Engineer: A leucine near the end of a helix sits at the heart of this site, on a STAS domain-containing protein from Alphaproteobacteria.

The target sequence is: MTVRLVDGVTIVLEGQCEIDDADPLLRHLLAAPHATVDWRLCQGAHTAIIQILLASKAVVHGLPDSIFLQRNVAPLVKKAQD

The starting antibody Fv is: VH: EVQLVQSGRGLVRPGGSLRLSCAASGFTSSISLMSWVRQGPGMGLEWVSTINLLLSNTYYVDSVKGRFTISRDNSKDTLFLHMTSLRAEDTAVYYCAKLELRSPERVIYTSWGQGTLVTVSS VL: DIVMTQSPSTLSASVGDRVTITCRASQSDYGFYAWYQQKPGKAPKLLMYKSGNSQTGVPSRFSGSGSGTEFTLTISSLQTDDFATYYCQKLSSARWTFGPGTKVEIK

Predicted complex (target, then binder):
């Protein structure tokens, strides 16, 4: 799976997270509001995924497995979680 | 605090149509779902429909698919339920509800409207 | 589809009694679940979500526990204000699945 809730405490983003992954991500955040998002295996993310991370102020773990996401998205997501 | 104010009661014949509205005030941009939940006379709560406010994805209970449409106003925090091909079994009090993940504390909060009585009868 | 059951369907108790309501889901998952209180003529009110997390303003006599497929709501010392119907709810596949409700009547 590209988006999984593990042990009720960690949401894992893996591979190419597409538009269809946005709803599962949102539901996991509602089910586990304090879950950390581990995106170290995330190779790509649709804009909707990024919007959810920004809007929820999710706490992310690590850096994504994508130079584009590391350079252009991670600074925004980490700043928003403040 | 978010307040949800619903449209007034509706009386309609079988096969008819009706649009319910639910206006949110005090709304802020956050992760949220808005839903319609109905309760027939002397009955329990039955989920009808949900819209994800960020993504605009919609979901329906099987018994209303193809007859009911959930939507929202682009410029206002107003939720709609457009009902067509109404049946006697659709008679209920219809509540709108909002479930939010409020950040940065990440606390779940819910708000409910006052309810709208819809009566489908000949 | 997830089917929710509640027991008992009706419960008569006295002020001061300890009351326990049980909800069972047909499937286990990590989905959102909650307890609601509804008084006649009023909209439901969220008491708590997930195992044991009370909402702000909910009296401490209300507590919840459980995981997987079984969840409980306990009122440690029933008060007259607690006369209501209680619903459990599960959100696991984009739908809000409610239990059939438990009516708490005061003797």
């Amino acid at each position: 799976m590209t988006v999984r809730l593990v042990d009720g405490v960690t949401i894992v983003l893996e591979g190419q997270c597409e538009i269809d992954d946005a709803d599962p991500l949102l539901r996991h955040l509602l089910a586990a509001p304090h879950a950390t998002v581990d995106w170290r295996l995330c190779q790509g993310a649709h804009t909707a995924i990024i919007q959810i991370l920004l809007a929820s102020k999710a706490v992310v773990h690590g850096l994504p497995d994508s130079i584009f996401l590391q350079r252009n998205v991670a600074p925004l997501v980490k700043k928003a979680q403040d | 605090e978010v307040q949800l104010v619903q449209s007034g009661r509706g009386l309609v014949r079988p096969g008819g149509s009706l649009r319910l509205s639910c206006a949110a005030s005090g709304f802020t941009s956050s992760i949220s779902l808005m839903s319609w939940v109905r309760q027939g006379p002397g009955m329990g709560l039955e989920w009808v429909s949900t819209i994800n406010l960020l993504l605009s994805n919609t979901y329906y209970v099987d018994s209303v698919k193809g007859r009911f449409t959930i939507s929202r106003d682009n410029s206002k925090d107003t939720l709609f339920l457009h009902m067509t091909s109404l049946r006697a079994e659709d008679t209920a009090v219809y509540y709108c509800a909002k479930l939010e993940l409020r950040s940065p504390e990440r606390v779940i909060y819910t708000s409910w409207g006052q309810g709208t009585l819809v009566t489908v009868s000949s | 589809d997830i089917v929710m059951t509640q027991s008992p369907s009706t419960l008569s108790a006295s002020v001061g009694d300890r009351v326990t309501i049980t909800c069972r889901a047909s499937q286990s998952d990590y989905g959102f679940y909650a307890w609601y209180q509804q008084k006649p003529g009023k909209a439901p009110k969220l008491l708590m979500y997930k195992s044991g997390n009370s909402q702000t303003g909910v009296p401490s006599r209300f507590s919840g526990s459980g995981s997987g497929t079984e969840f409980t709501l306990t009122i440690s010392s029933l008060q007259t204000d607690d006369f209501a119907t209680y619903y459990c709810q599960k959100l696991s596949s984009a739908r809000w699945t409610f239990g059939p409700g438990t009516k708490v009547e005061i003797k």

Analyst: That leucine is target L30, numbering each chain sequentially, with HC for the antibody's heavy chain and LC for its light chain. Every structure and binding effect here is computed, not measured. Each candidate is compared with the parent, the best design so far.

Engineer: What does HC L55R + L99V do? L55 in CDR-H2 rests on target A22, and L99 in CDR-H3 on target L30.

Analyst: It is predicted to weaken binding, so the parent stays. No reliable pose emerges. Adding charge and shortening a side chain could each spoil nonpolar packing.

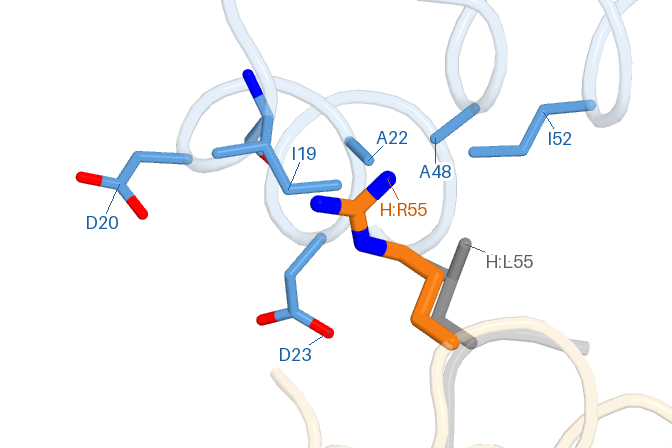
HC L55R overlaid on the parent's pose near target A22, D23 and A48, with the old side chain gray, the new orange and the target blue. Only one of the repeated predictions is pictured each time, with dashes for its possible hydrogen bonds; the discussion ignores those that don't recur across predictions.

Engineer: And HC L33F + LC K50R? L33 in CDR-H1 contacts target L30, while K50 in CDR-L2 hydrogen-bonds to target A31's backbone.

Analyst: The pair is predicted to strengthen binding and becomes the parent. F33 meets target L26, while R50 bonds to target L30's backbone and lies against A31 and P33. HC L55 shifts from target A22 to A48. The fit may be snugger, but neither replacement can be credited alone.

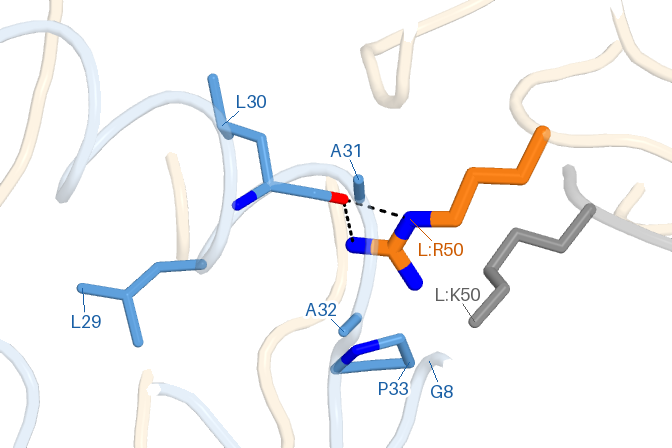
LC K50R beside target L30, A31 and P33.

Engineer: HC S30 only grazes target A55. What about S30G?

Analyst: Predicted binding strengthens, and G30 is kept. It still just brushes A55, while LC F32 gains target L30. Glycine may let CDR-H1 settle differently.

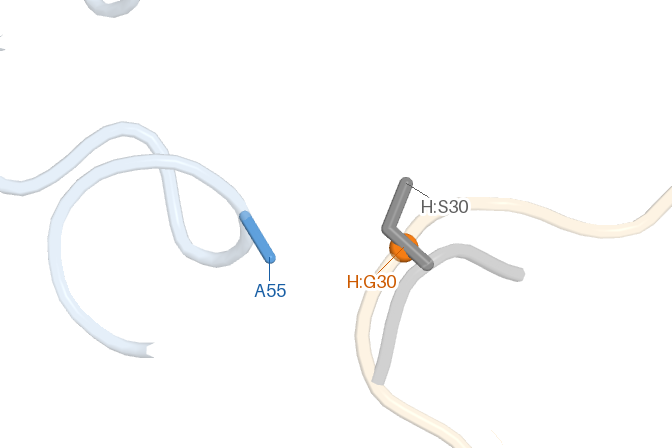
HC S30G beside target A55.

Engineer: What of HC R102N, at a CDR-H3 position with no stable target contact?

Analyst: It is predicted to weaken binding sharply and is dropped. The pose becomes uncertain. Contacts don't explain this, though arginine might support the loop's shape.

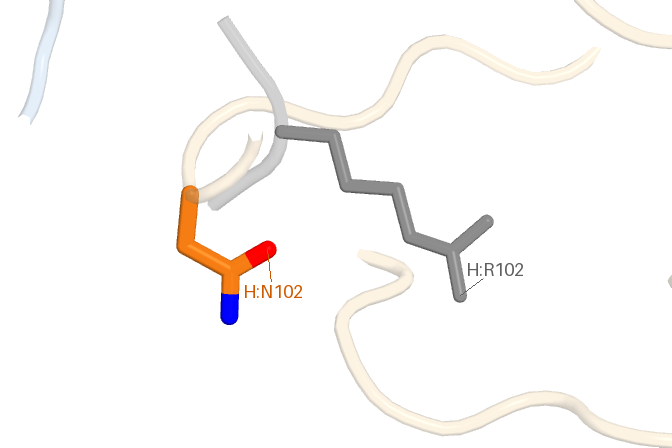
HC R102N, with no target residue close enough to draw.

Engineer: How about HC R106M + LC R50V? R106 in CDR-H3 touches target L29 and P33 and bonds to A35's backbone. R50 touches target P33 and bonds to L30's backbone.

Analyst: Much weaker binding is predicted, with no dependable pose, so both arginines stay. Neither new side chain can donate a hydrogen bond, a plausible cause.

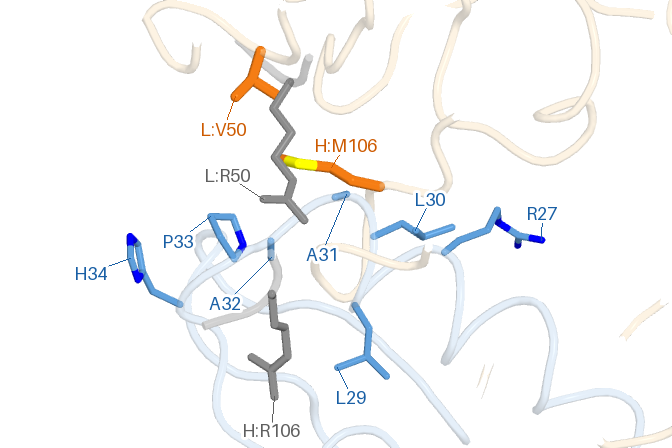
HC R106M + LC R50V overlaid on the parent's pose near target L29, L30 and P33.

Engineer: And HC G30S + LC G31T? The glycines skim target A55 and A31, respectively.

Analyst: Predicted binding is essentially unchanged, and the parent stands. S30 bonds to A55's backbone and T31 still skims A31, but HC F33 loses target L30 and HC L101 loses target L29. Gains and losses may cancel.

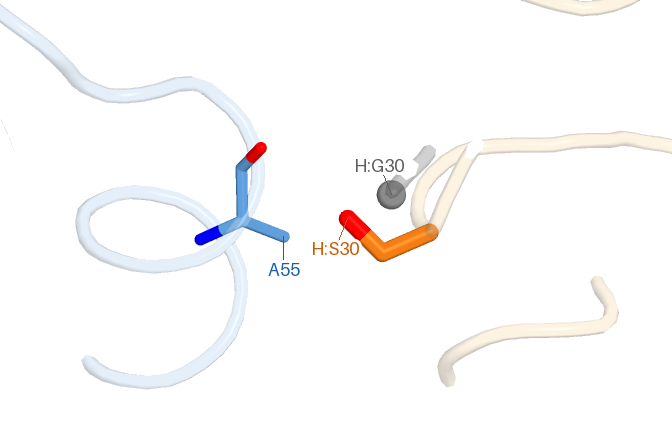
HC G30S beside target A55.

Engineer: What about HC R106W + LC R50L, replacing the arginines that bond to the target backbone and flank its P33?

Analyst: This candidate is predicted to weaken binding greatly and is set aside. No trustworthy pose forms. Hydrophobic bulk apparently cannot substitute for these long, charged donors, at least not for both together.

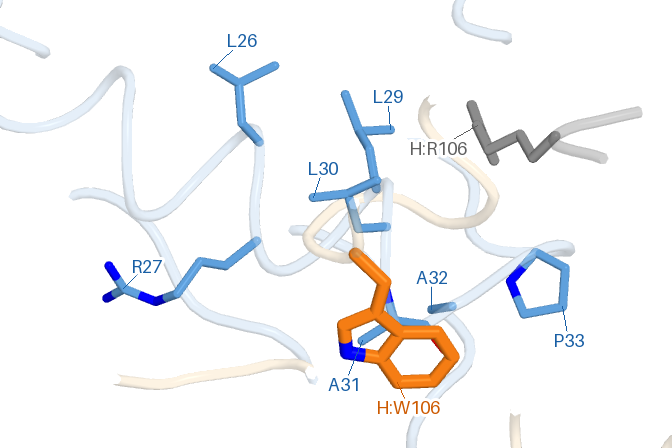
HC R106W overlaid on the parent's pose near target L29 and P33.

Engineer: Consider HC N52G + LC S93I. N52 in CDR-H2 grazes target L26, while S93 in CDR-L3 touches L26 and hydrogen-bonds to target D23.

Analyst: Binding is predicted to weaken substantially, so neither is kept. G52 makes no lasting contact, and I93 touches D23 and L26 without the bond. HC L55 also loses target Q51 and I52. Putting a nonpolar group against aspartate may contribute.

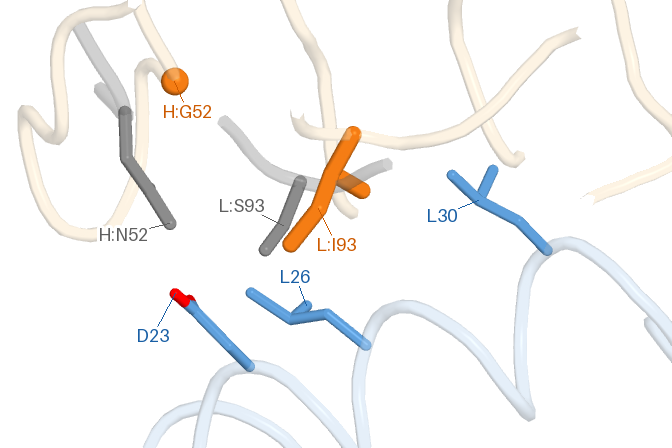
LC S93I + HC N52G near target D23, L26 and L30.

Engineer: LC D29 in CDR-L1 has no consistent target contact. What does D29Y do?

Analyst: It leaves predicted binding about level and isn't adopted. Tyrosine only brushes target R27, and LC R50 gains target A31, apparently too little to matter.

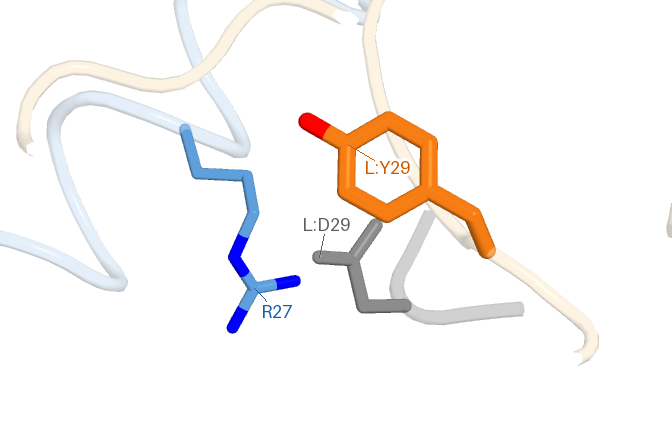
LC D29Y beside target R27.

Engineer: And HC L101K + LC D29Y? L101 in CDR-H3 lies against target L29 and L30, while D29 stays clear.

Analyst: The prediction is far weaker binding, without a settled pose, and the parent remains. Since D29Y alone is neutral, lysine is the likely cause, bringing charge against two leucines.

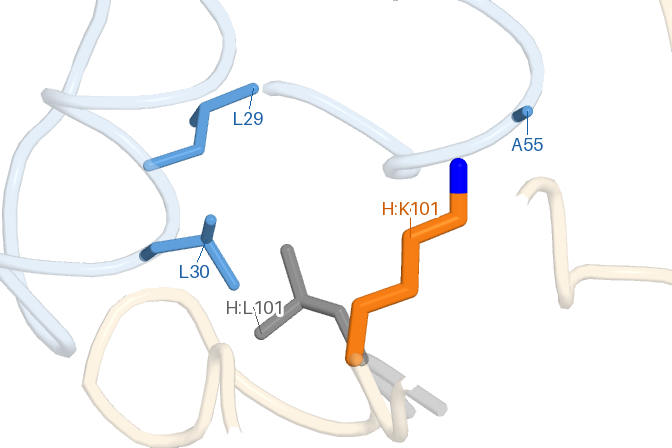
HC L101K overlaid on the parent's pose near target L29, L30 and A55.

Engineer: What about HC I31W + L101W? I31 in CDR-H1 sits against target L26, A55 and S56, and L101 against target L29 and L30.

Analyst: These are predicted to weaken binding severely and are discarded. No convincing pose results. Two tryptophans may be too large here, despite being hydrophobic.

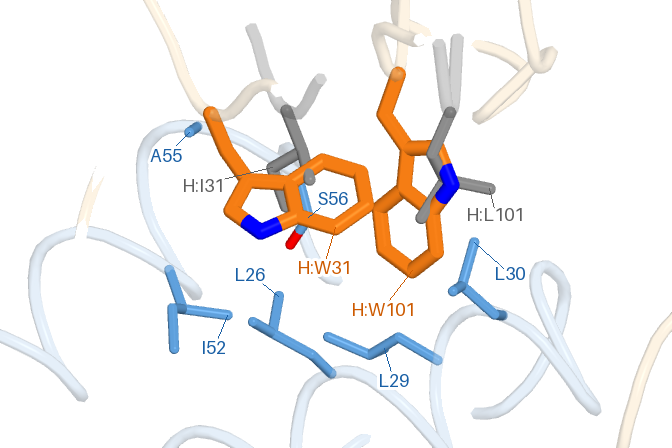
HC I31W + L101W near target L26, L29, L30 and A55.

Engineer: Take HC S103I + LC R50K. S103 in CDR-H3 touches target S56 and K57 and bonds to S56's backbone. R50 still engages target L30 and P33.

Analyst: Stronger binding is predicted, making this the parent. I103 rests on S56 and K57, and the restored K50 bonds to target A31's backbone. HC R106 now bonds to S56's backbone, perhaps compensating for serine, and HC L99 regains target L30.

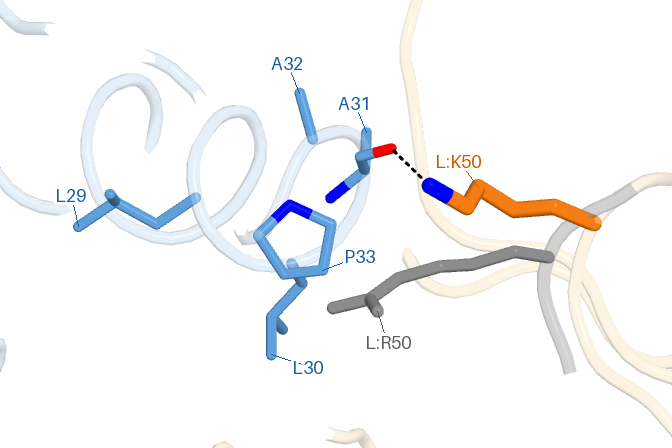
LC R50K beside target L30, A31 and P33.

Engineer: How does HC F33R + L55F fare? F33 covers target L26 and L30, while L55 meets target A48, Q51 and I52.

Analyst: It is predicted to weaken binding markedly, leaving the parent in place. The pose is unresolved. Charge against the leucines or crowding at HC position 55 could be responsible.

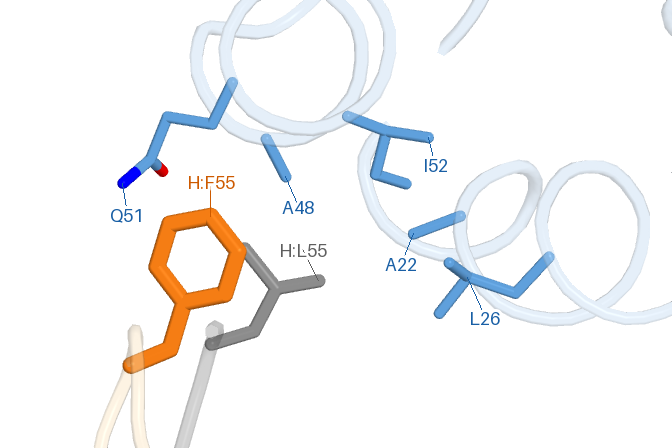
HC L55F overlaid on the parent's pose near target A48, Q51 and I52.

Engineer: And LC D29I + F32T in CDR-L1? D29 has no stable contact, and F32 touches target L30.

Analyst: Predicted binding holds about steady, and the parent is retained. I29 stays clear, while T32 touches target A31 and LC K50 loses its packing there. The aromatic ring seems dispensable.

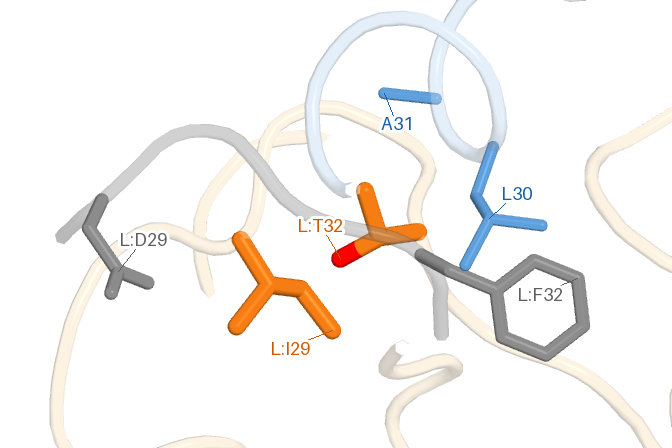
LC F32T + D29I near target L30 and A31.

Engineer: What of HC I108N + LC S92D? I108 in CDR-H3 leans on target L30, and S92 in CDR-L3 grazes target R27.

Analyst: Together they are predicted to weaken binding considerably, and both are dropped. No pose is reliable enough to show aspartate pairing with R27. Losing nonpolar cover on L30 is one possible cause.

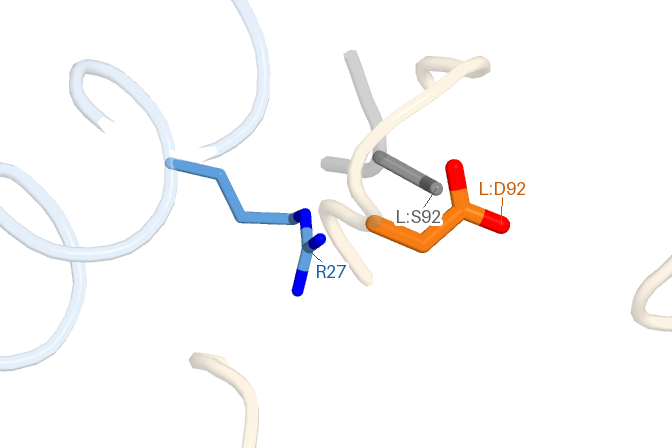
LC S92D overlaid on the parent's pose near target R27.

Engineer: Neither HC V107 in CDR-H3 nor LC N53 in CDR-L2 holds a target contact. What about HC V107T + LC N53I?

Analyst: The combination is predicted to strengthen binding and is carried forward. Neither new residue engages the target, so contacts offer no explanation.

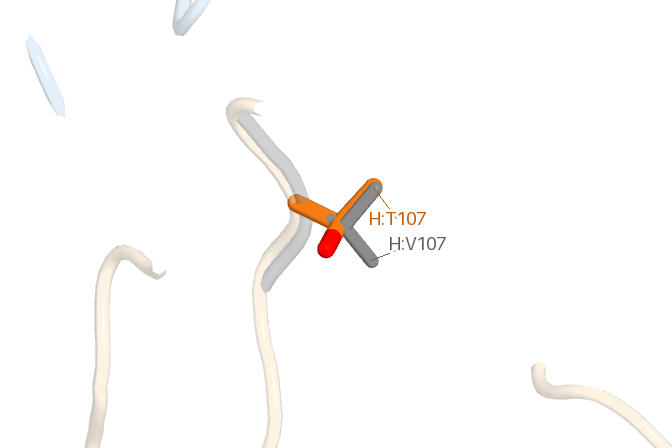
HC V107T, with no target residue close enough to draw.

Engineer: And HC G30W + LC K50V? G30 skims target A55, while K50 touches target A31 and bonds to its backbone.

Analyst: A large weakening is predicted, so the parent stays. W30 finds no steady partner, and V50 touches A31 without the bond. HC N52 gains a bond to target D23, but HC L55 loses target Q51 and I52. The missing donor or the added bulk could be responsible.

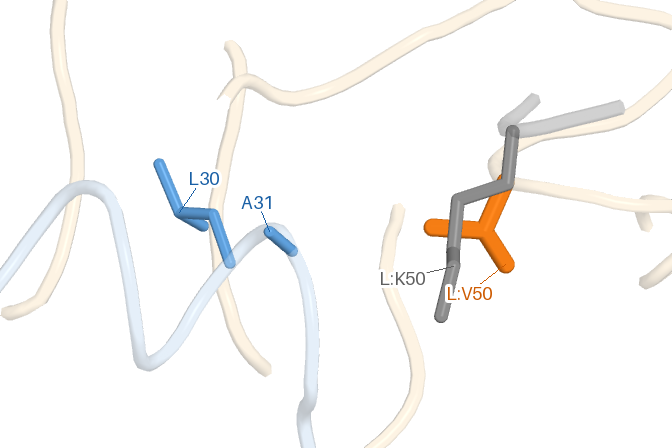
LC K50V beside target L30 and A31.

Engineer: How about HC I31L + T58I? I31 contacts target L26, A55 and S56, while T58 in CDR-H2 has no regular partner.

Analyst: They are predicted to weaken binding and aren't kept. L31 holds the same partners and I58 gains none. Despite new contacts elsewhere with target D7, A22 and D23, HC L54 loses target A55 and HC L55 loses target Q51 and I52. A shifted CDR-H2 may be the cost.

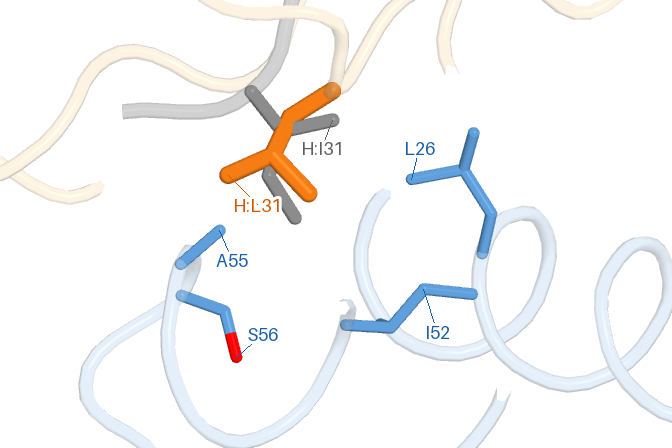
HC I31L among target L26, I52, A55 and S56.

Engineer: Which design comes out best?

Analyst: The one carrying HC S30G + L33F + S103I + V107T and LC N53I. It is predicted to bind far more strongly than the start, with a confidently modelled interface.

Its sequence is: VH: EVQLVQSGRGLVRPGGSLRLSCAASGFTSGISFMSWVRQGPGMGLEWVSTINLLLSNTYYVDSVKGRFTISRDNSKDTLFLHMTSLRAEDTAVYYCAKLELRIPERTIYTSWGQGTLVTVSS VL: DIVMTQSPSTLSASVGDRVTITCRASQSDYGFYAWYQQKPGKAPKLLMYKSGISQTGVPSRFSGSGSGTEFTLTISSLQTDDFATYYCQKLSSARWTFGPGTKVEIK

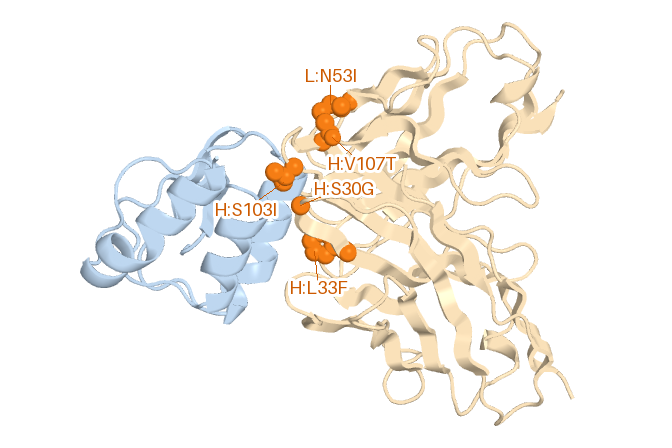
The final complex, target pale blue and binder pale orange, with side chains that differ from the start as orange spheres.

Engineer: So what does this target want?

Analyst: The predictions favor nonpolar cover for target L26 and L30, from HC I31, F33, L99 and I108. They also favor HC L54 and L55 along the target helix bearing Q51 and I52, and HC I103 against target S56 and K57.

Around that core, they favor hydrogen-bond donors: HC R106 for the target backbone at P33, S56 and K57, lysine or arginine at LC 50 for the backbone at A31 or L30, and HC Y59 for target D23. Keep HC 30 and LC 93 small, and retain HC L101 and R102, though neither is among the final design's main contacts. LC 29 and 32 appear tolerant.

Avoid charge or tryptophan in the nonpolar core, and hydrophobic substitutes for the basic donors. Most of this evidence comes from paired replacements, so individual preferences remain inferences.